# Side-chain requirements of a nanobody interface with SdhE

The site considered here, on the FAD assembly factor SdhE from Methylomicrobium, poses a problem of mixed chemistry. Its helices and loops present aromatic and aliphatic groups alongside acidic ones, so a binder must cover hydrophobic surface while leaving carboxylates either solvated or paired. The binder is a nanobody (VHH).

Target sequence: MASQVLKNLKIYEVYIQYWDPDANDTFLLVGLRGWLHDHADELNVAQAKRLRATDEQVLQLVAQNYEETEDTVDLRLIAEIIKLRR

Starting nanobody: QVQLQESGGGLVQAGGSLRLSCAASGRTSSIYFMGWFRKAPGKEREFVAAIRLSDGSTYYADSVKGRFAFSRDNAKNTVYLQMNSLKPEDTAVYYCVAVSFDPDSSSPGGFYKYWGQGTQVTVSS

All structures and binding outcomes here are computed predictions, untested by experiment. Each mutant is made from and compared with the template, the best design up to that point. Numbering runs sequentially along each chain rather than following an antibody scheme, and residues belong to the nanobody unless assigned to the target.

## 1. M34→Y and V99→M

With M34→Y in CDR1 and V99→M in CDR3, computed binding goes down sharply. In the template, M34 grazes target F27, while V99 rests against target F27 and L28. The mutant has no reliable pose. Both side chains grow, which suggests crowding, although their effects cannot be separated.

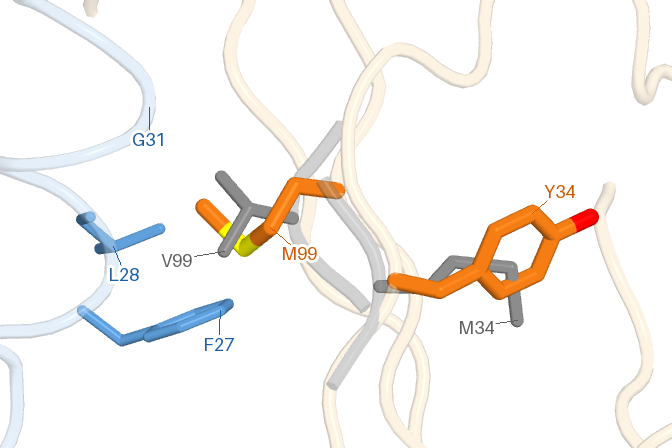
V99→M and M34→Y near target F27, L28 and G31, with old side chains gray, new ones orange and target residues blue. Throughout, dashed lines are the polar contacts of just the one model drawn; a bond that most other predictions lack is treated as absent in the text.

## 2. R52→K and F101→V

Computed binding goes down when R52→K in CDR2 accompanies F101→V in CDR3. R52 forms a salt bridge with target D38 and a hydrogen bond to the backbone of target G34, and F101 lies against target Q4 and W35. The mutant cannot be placed with confidence. Lysine keeps the charge without arginine's spread of hydrogen-bond donors, and valine lacks the ring; either loss could matter.

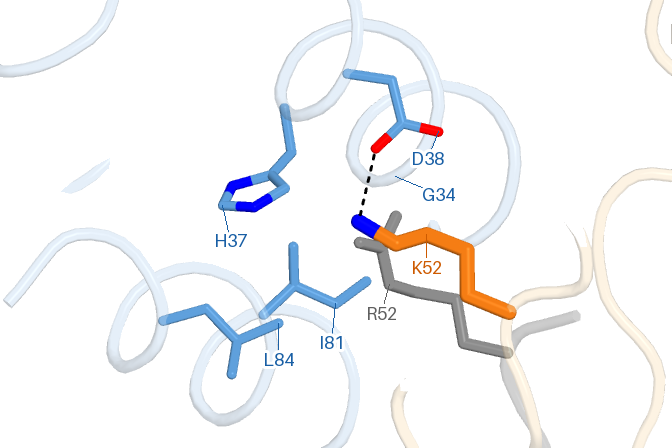
R52→K beside target G34, H37, D38, I81 and L84.

## 3. Y32→T and F33→M

The CDR1 replacements Y32→T and F33→M raise computed binding, and this mutant becomes the template. Y32 leans on target W35, whereas T32 has no persistent partner. F33 touches target F27, V30, G31 and I81, of which M33 keeps F27 and V30. Elsewhere, R52 gains target I81 and R45 stops packing against target E70. A flexible methionine may let its neighbours settle better, but this pair does not isolate either replacement.

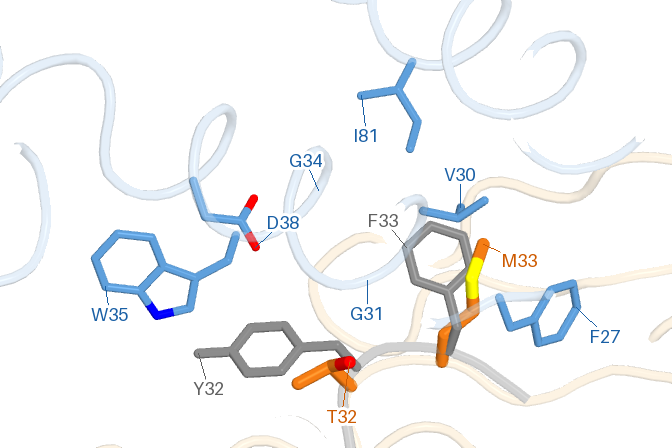
F33→M and Y32→T with target F27, V30, G31, W35 and I81.

## 4. S57→I and F111→V

Combining S57→I in CDR2 with F111→V in CDR3 sends computed binding far down. S57 only brushes target L84, but F111 covers target G31, L32 and W35. No dependable pose emerges. Valine may be too short for that hydrophobic patch, or isoleucine may be poorly tolerated at position 57.

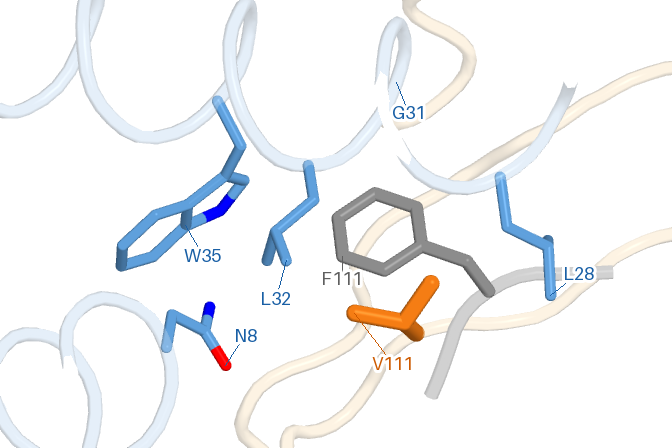
F111→V facing target L28, G31, L32 and W35.

## 5. F101→L and F111→N

A large fall in computed binding follows F101→L and F111→N, both in CDR3. The template's two rings share target W35, with F101 also reaching target Q4 and F111 target G31 and L32. The mutant's placement is uncertain. Removing both rings and introducing a polar amide plausibly leaves this surface poorly covered.

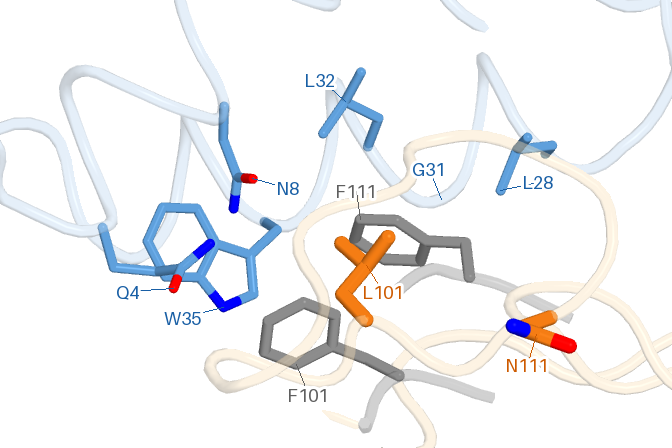
F101→L and F111→N around target Q4, G31, L32 and W35.

## 6. K113→V

Computed binding goes up with K113→V in CDR3, and the replacement is carried forward. In the template, K113 pairs with target D25 and touches target L28. Valine gives up the salt bridge but keeps the hydrophobic contact. Meanwhile R45 gains a hydrogen bond to target T26, R52 reaches target L84 and F111 reaches target L28, although F47 loses target F27. A compact nonpolar group apparently serves better than the ion pair, whose benefit may be offset by desolvation.

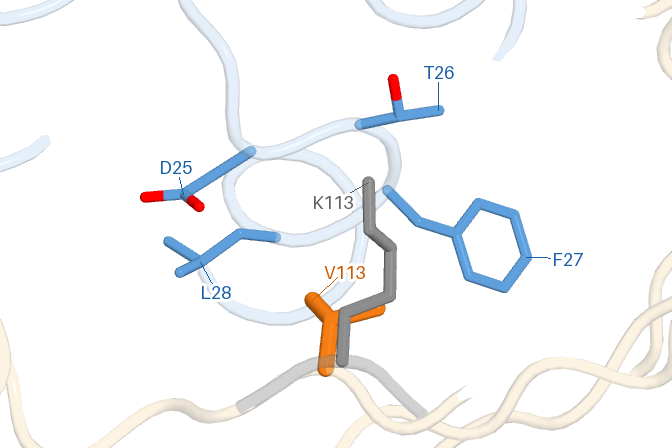
K113→V alongside target D25, T26, F27 and L28.

## 7. M34→P and S54→G

Together, M34→P in CDR1 and S54→G in CDR2 lower computed binding. Proline loses the marginal contact of M34 with target F27, and glycine removes the serine's hydrogen bond to target D38. F47 regains target F27, but R52 leaves target L84 and E44 approaches the like-charged target D71. The missing hydroxyl is one possible cause, and backbone strain from proline is another.

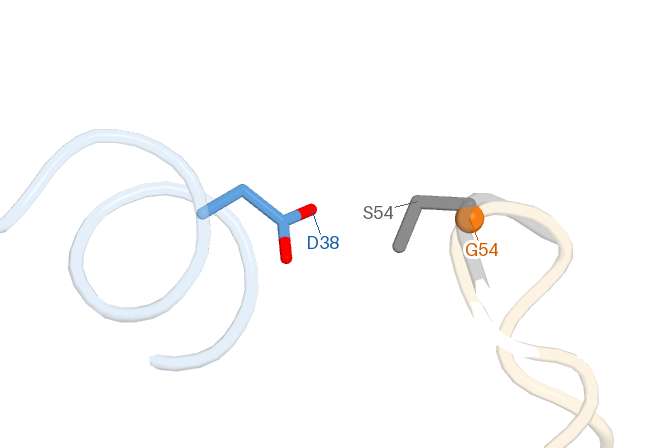
S54→G next to target D38.

## 8. M33→F

When M33→F restores the original CDR1 residue, computed binding goes down. The ring keeps target F27 and V30 and adds target G31, while F37 gains target V73. However, R52 loses target I81 and L84, and R45 loses its hydrogen bond to target T26. This single replacement shows that methionine is preferred in this template, perhaps because the rigid ring gains local contact at its neighbours' expense.

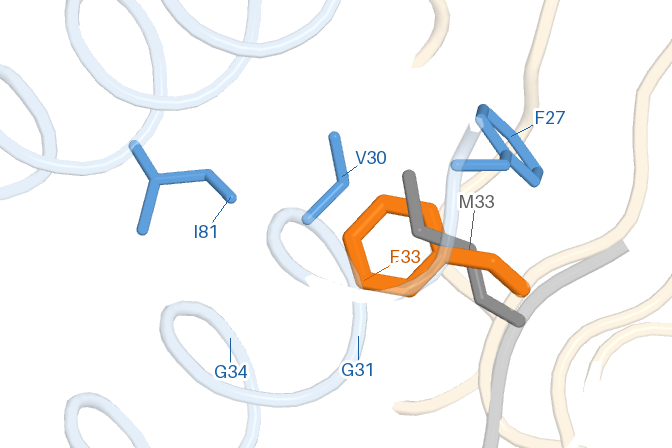
M33→F among target F27, V30, G31 and I81.

## 9. F111→L and Y112→Q

With F111→L and Y112→Q in CDR3, computed binding goes up, and both enter the template. F111 spans target L28, G31, L32 and W35, of which leucine retains only L32. Y112 has no stable target contact, and Q112 just skims target L28. The backbone of G109 gains a hydrogen bond to target N8. Smaller side chains may allow the loop to settle into that bond, though neither replacement can be credited alone.

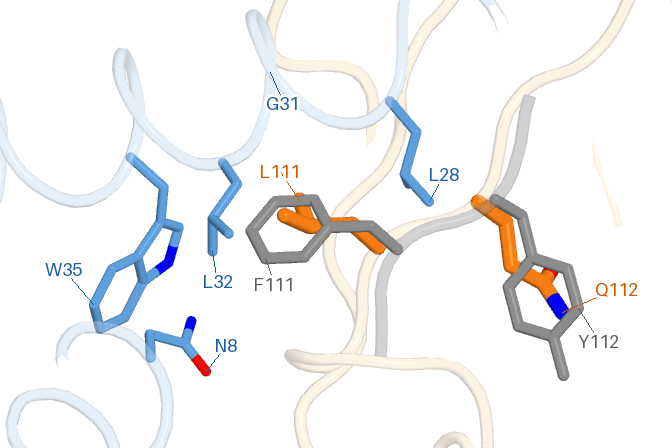
F111→L and Y112→Q near target N8, L28, L32 and W35.

## 10. V99→F

V99→F in CDR3 drives computed binding steeply down. Valine sits against target F27 and G31, whereas phenylalanine meets target L77 and E80 in a shifted pose, and the bond from G109 to target N8 disappears. Because glycine has no side chain, the target helix can come very close here, probably leaving no room for a ring.

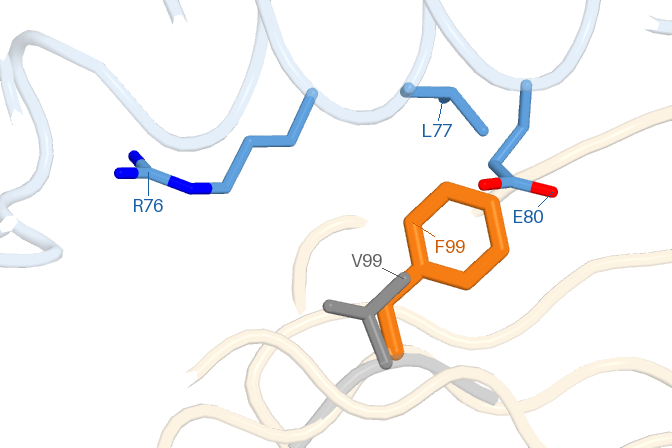
V99→F with target R76, L77 and E80, the old binder laid onto the new pose.

## 11. M33→F and V97→R

Computed binding drops greatly under M33→F in CDR1 and V97→R in CDR3. Position 33 keeps target V30 but exchanges target F27 for I81. Arginine preserves the valine's contact with target F27 and adds a salt bridge to target D25 and a hydrogen bond to the backbone of target T26. Against this, R52, V99 and W115 lose target L84, G31 and T26, respectively. The polar gains seem not to repay the disturbed packing, but M33→F is unfavorable alone, so arginine's share is unclear.

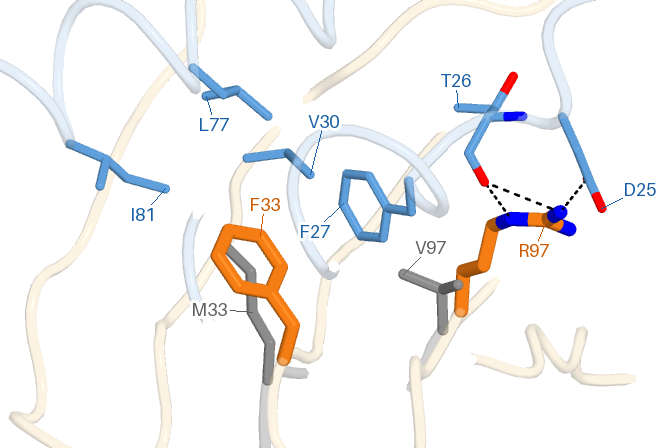
M33→F and V97→R with target D25, T26, F27, V30 and I81.

## 12. R52→N

On its own, R52→N in CDR2 takes computed binding far down. The template's arginine bonds to target D38 and the backbone of target G34 while lying against target I81 and L84. No trustworthy pose is found for the mutant. Short, neutral asparagine presumably cannot supply this combination of charge, reach and packing.

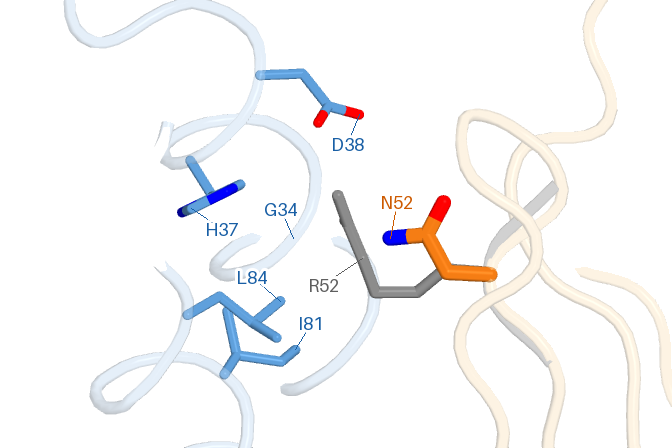
R52→N near target G34, D38, I81 and L84, the mutant laid onto the template's pose.

## 13. G35→L and Y59→D

For G35→L in CDR1 with Y59→D in CDR2, computed binding is much lower. Nanobody G35 lightly touches target F27, and Y59 rests on target L77 and E80. The mutant lacks a well-defined pose. Leucine may overfill the space at position 35, while aspartate would replace a ring with a negative charge near target E80. Either could account for the fall.

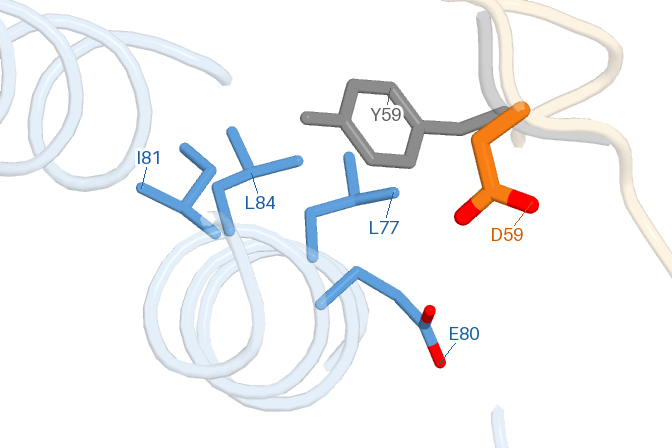
Y59→D near target L77, E80, I81 and L84, the mutant laid onto the template's pose.

## 14. R52→T and F101→T

Computed binding falls heavily with R52→T in CDR2 and F101→T in CDR3. In the template, R52 engages target G34, D38, I81 and L84, and F101 meets target Q4 and W35. The mutant's contacts cannot be assigned reliably. Threonine is probably too short for the arginine's role, and the cost of losing the ring remains unresolved.

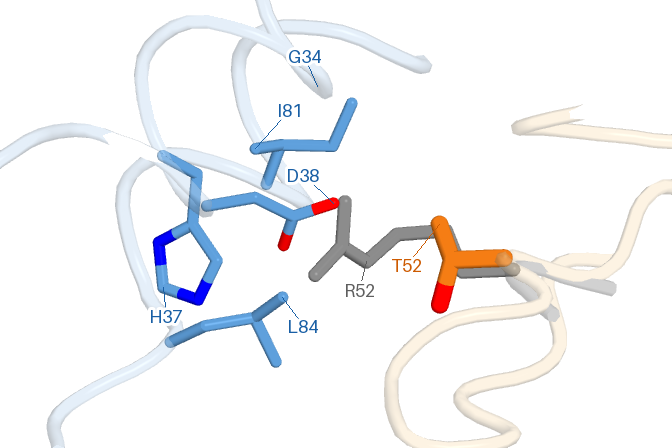
R52→T opposite target G34, D38, I81 and L84.

## 15. V99→E

The CDR3 replacement V99→E brings computed binding down severely. Valine offers a nonpolar surface to target F27 and G31, and with glutamate no convincing pose remains. A carboxylate here would probably have to shed its water without finding a compensating charge, besides needing more room.

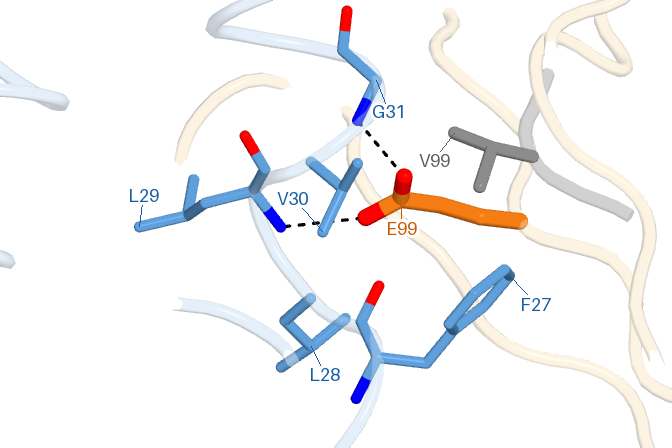
V99→E beside target residues F27 through G31.

## 16. V99→L

With V99→L in CDR3, computed binding goes down by a wide margin. Leucine still touches target F27 and G31, but R52 loses target I81 and L84, and R45 no longer packs against target E70. Y59 gains target I81 and D62 forms a salt bridge with target R76. These scattered changes suggest that one extra carbon is enough to alter how the nanobody sits.

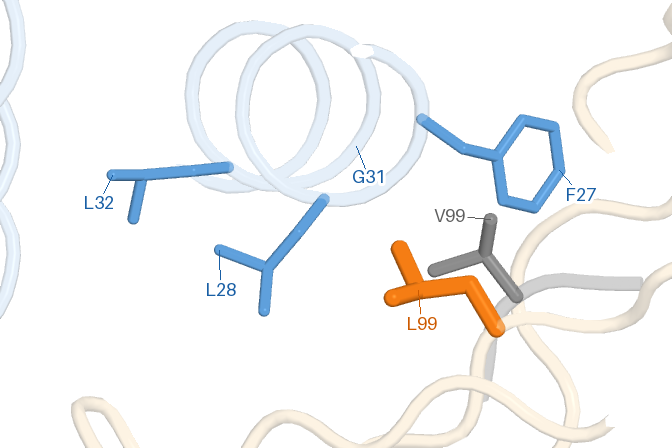
V99→L with target F27, L28, G31 and L32.

## 17. A50→P and V113→T

Pairing A50→P in CDR2 with V113→T in CDR3 lowers computed binding greatly. Proline keeps the alanine's contact with target F27 and adds target L77, while threonine, like valine, touches target F27 and L28. Packing is lost between R45 and target E70 and between W115 and target T26. The local contacts do not explain so large a fall; proline's backbone constraint or threonine's polarity may contribute.

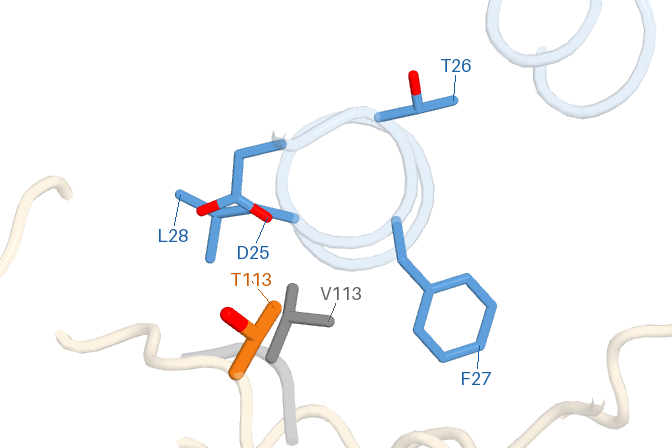
V113→T near target D25, T26, F27 and L28.

## 18. R52→K and F101→H

A steep decline in computed binding accompanies R52→K in CDR2 and F101→H in CDR3. Lysine holds the salt bridge to target D38 but loses target G34, I81 and L84. Histidine stays against target W35 and hydrogen-bonds to it, while losing target Q4. Charge alone appears insufficient at position 52, although histidine may share responsibility.

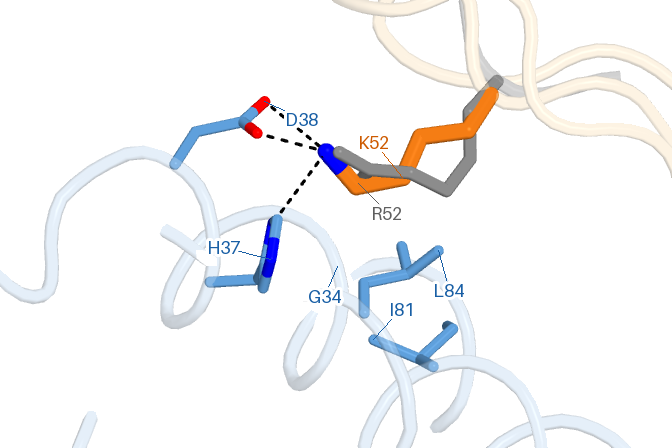
R52→K with target G34, H37, D38, I81 and L84.

## 19. V113→S

Computed binding goes down after V113→S in CDR3. Valine touches target F27 and L28, of which serine keeps only L28. V99 also loses target G31, and W115 loses target T26. A small polar side chain seems to cover this hydrophobic edge less well.

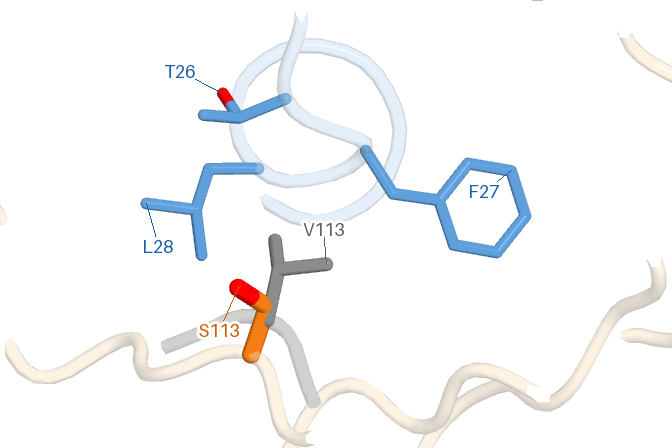
V113→S beside target T26, F27 and L28.

## The resulting design and what the site favors

The best design overall is mutant 9, which carries Y32→T, F33→M, F111→L, Y112→Q and K113→V. Its computed binding is far above that of the starting nanobody, and its interface is predicted with confidence.

Final nanobody: QVQLQESGGGLVQAGGSLRLSCAASGRTSSITMMGWFRKAPGKEREFVAAIRLSDGSTYYADSVKGRFAFSRDNAKNTVYLQMNSLKPEDTAVYYCVAVSFDPDSSSPGGLQVYWGQGTQVTVSS

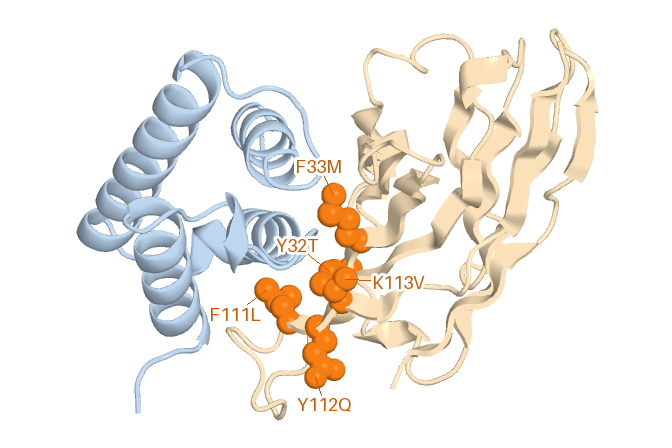
The whole final complex, with the target pale blue, the binder pale orange and side chains that differ from the start as orange spheres.

The predictions favor a closely fitted nonpolar surface around target F27, formed by M33, A50, V97, V99, V113 and framework F37. Valine is preferred at position 99, where leucine, phenylalanine and glutamate each sharply reduce computed binding. Position 33 favors methionine over phenylalanine, and position 113 favors valine over lysine or serine. Around this centre, F47 covers target V73 and L77, Y59 covers target L77 and E80, and W115 meets target T26.

At the acidic margins, the predictions favor arginine at position 52, which unites a salt bridge to target D38 with backbone hydrogen bonding and packing. S54 also bonds to target D38, and R45 pairs with target E70. Near target W35 and L32, the favored combination is F101 with L111 and Q112, although these positions are only ever changed in pairs of replacements.

The models argue against extra bulk or negative charge at position 99, a shorter side chain at 52 and a small polar one at 113, and less certainly against proline at 34 or 50. Overall, they favor compact hydrophobic side chains at the centre that leave the surrounding contacts intact.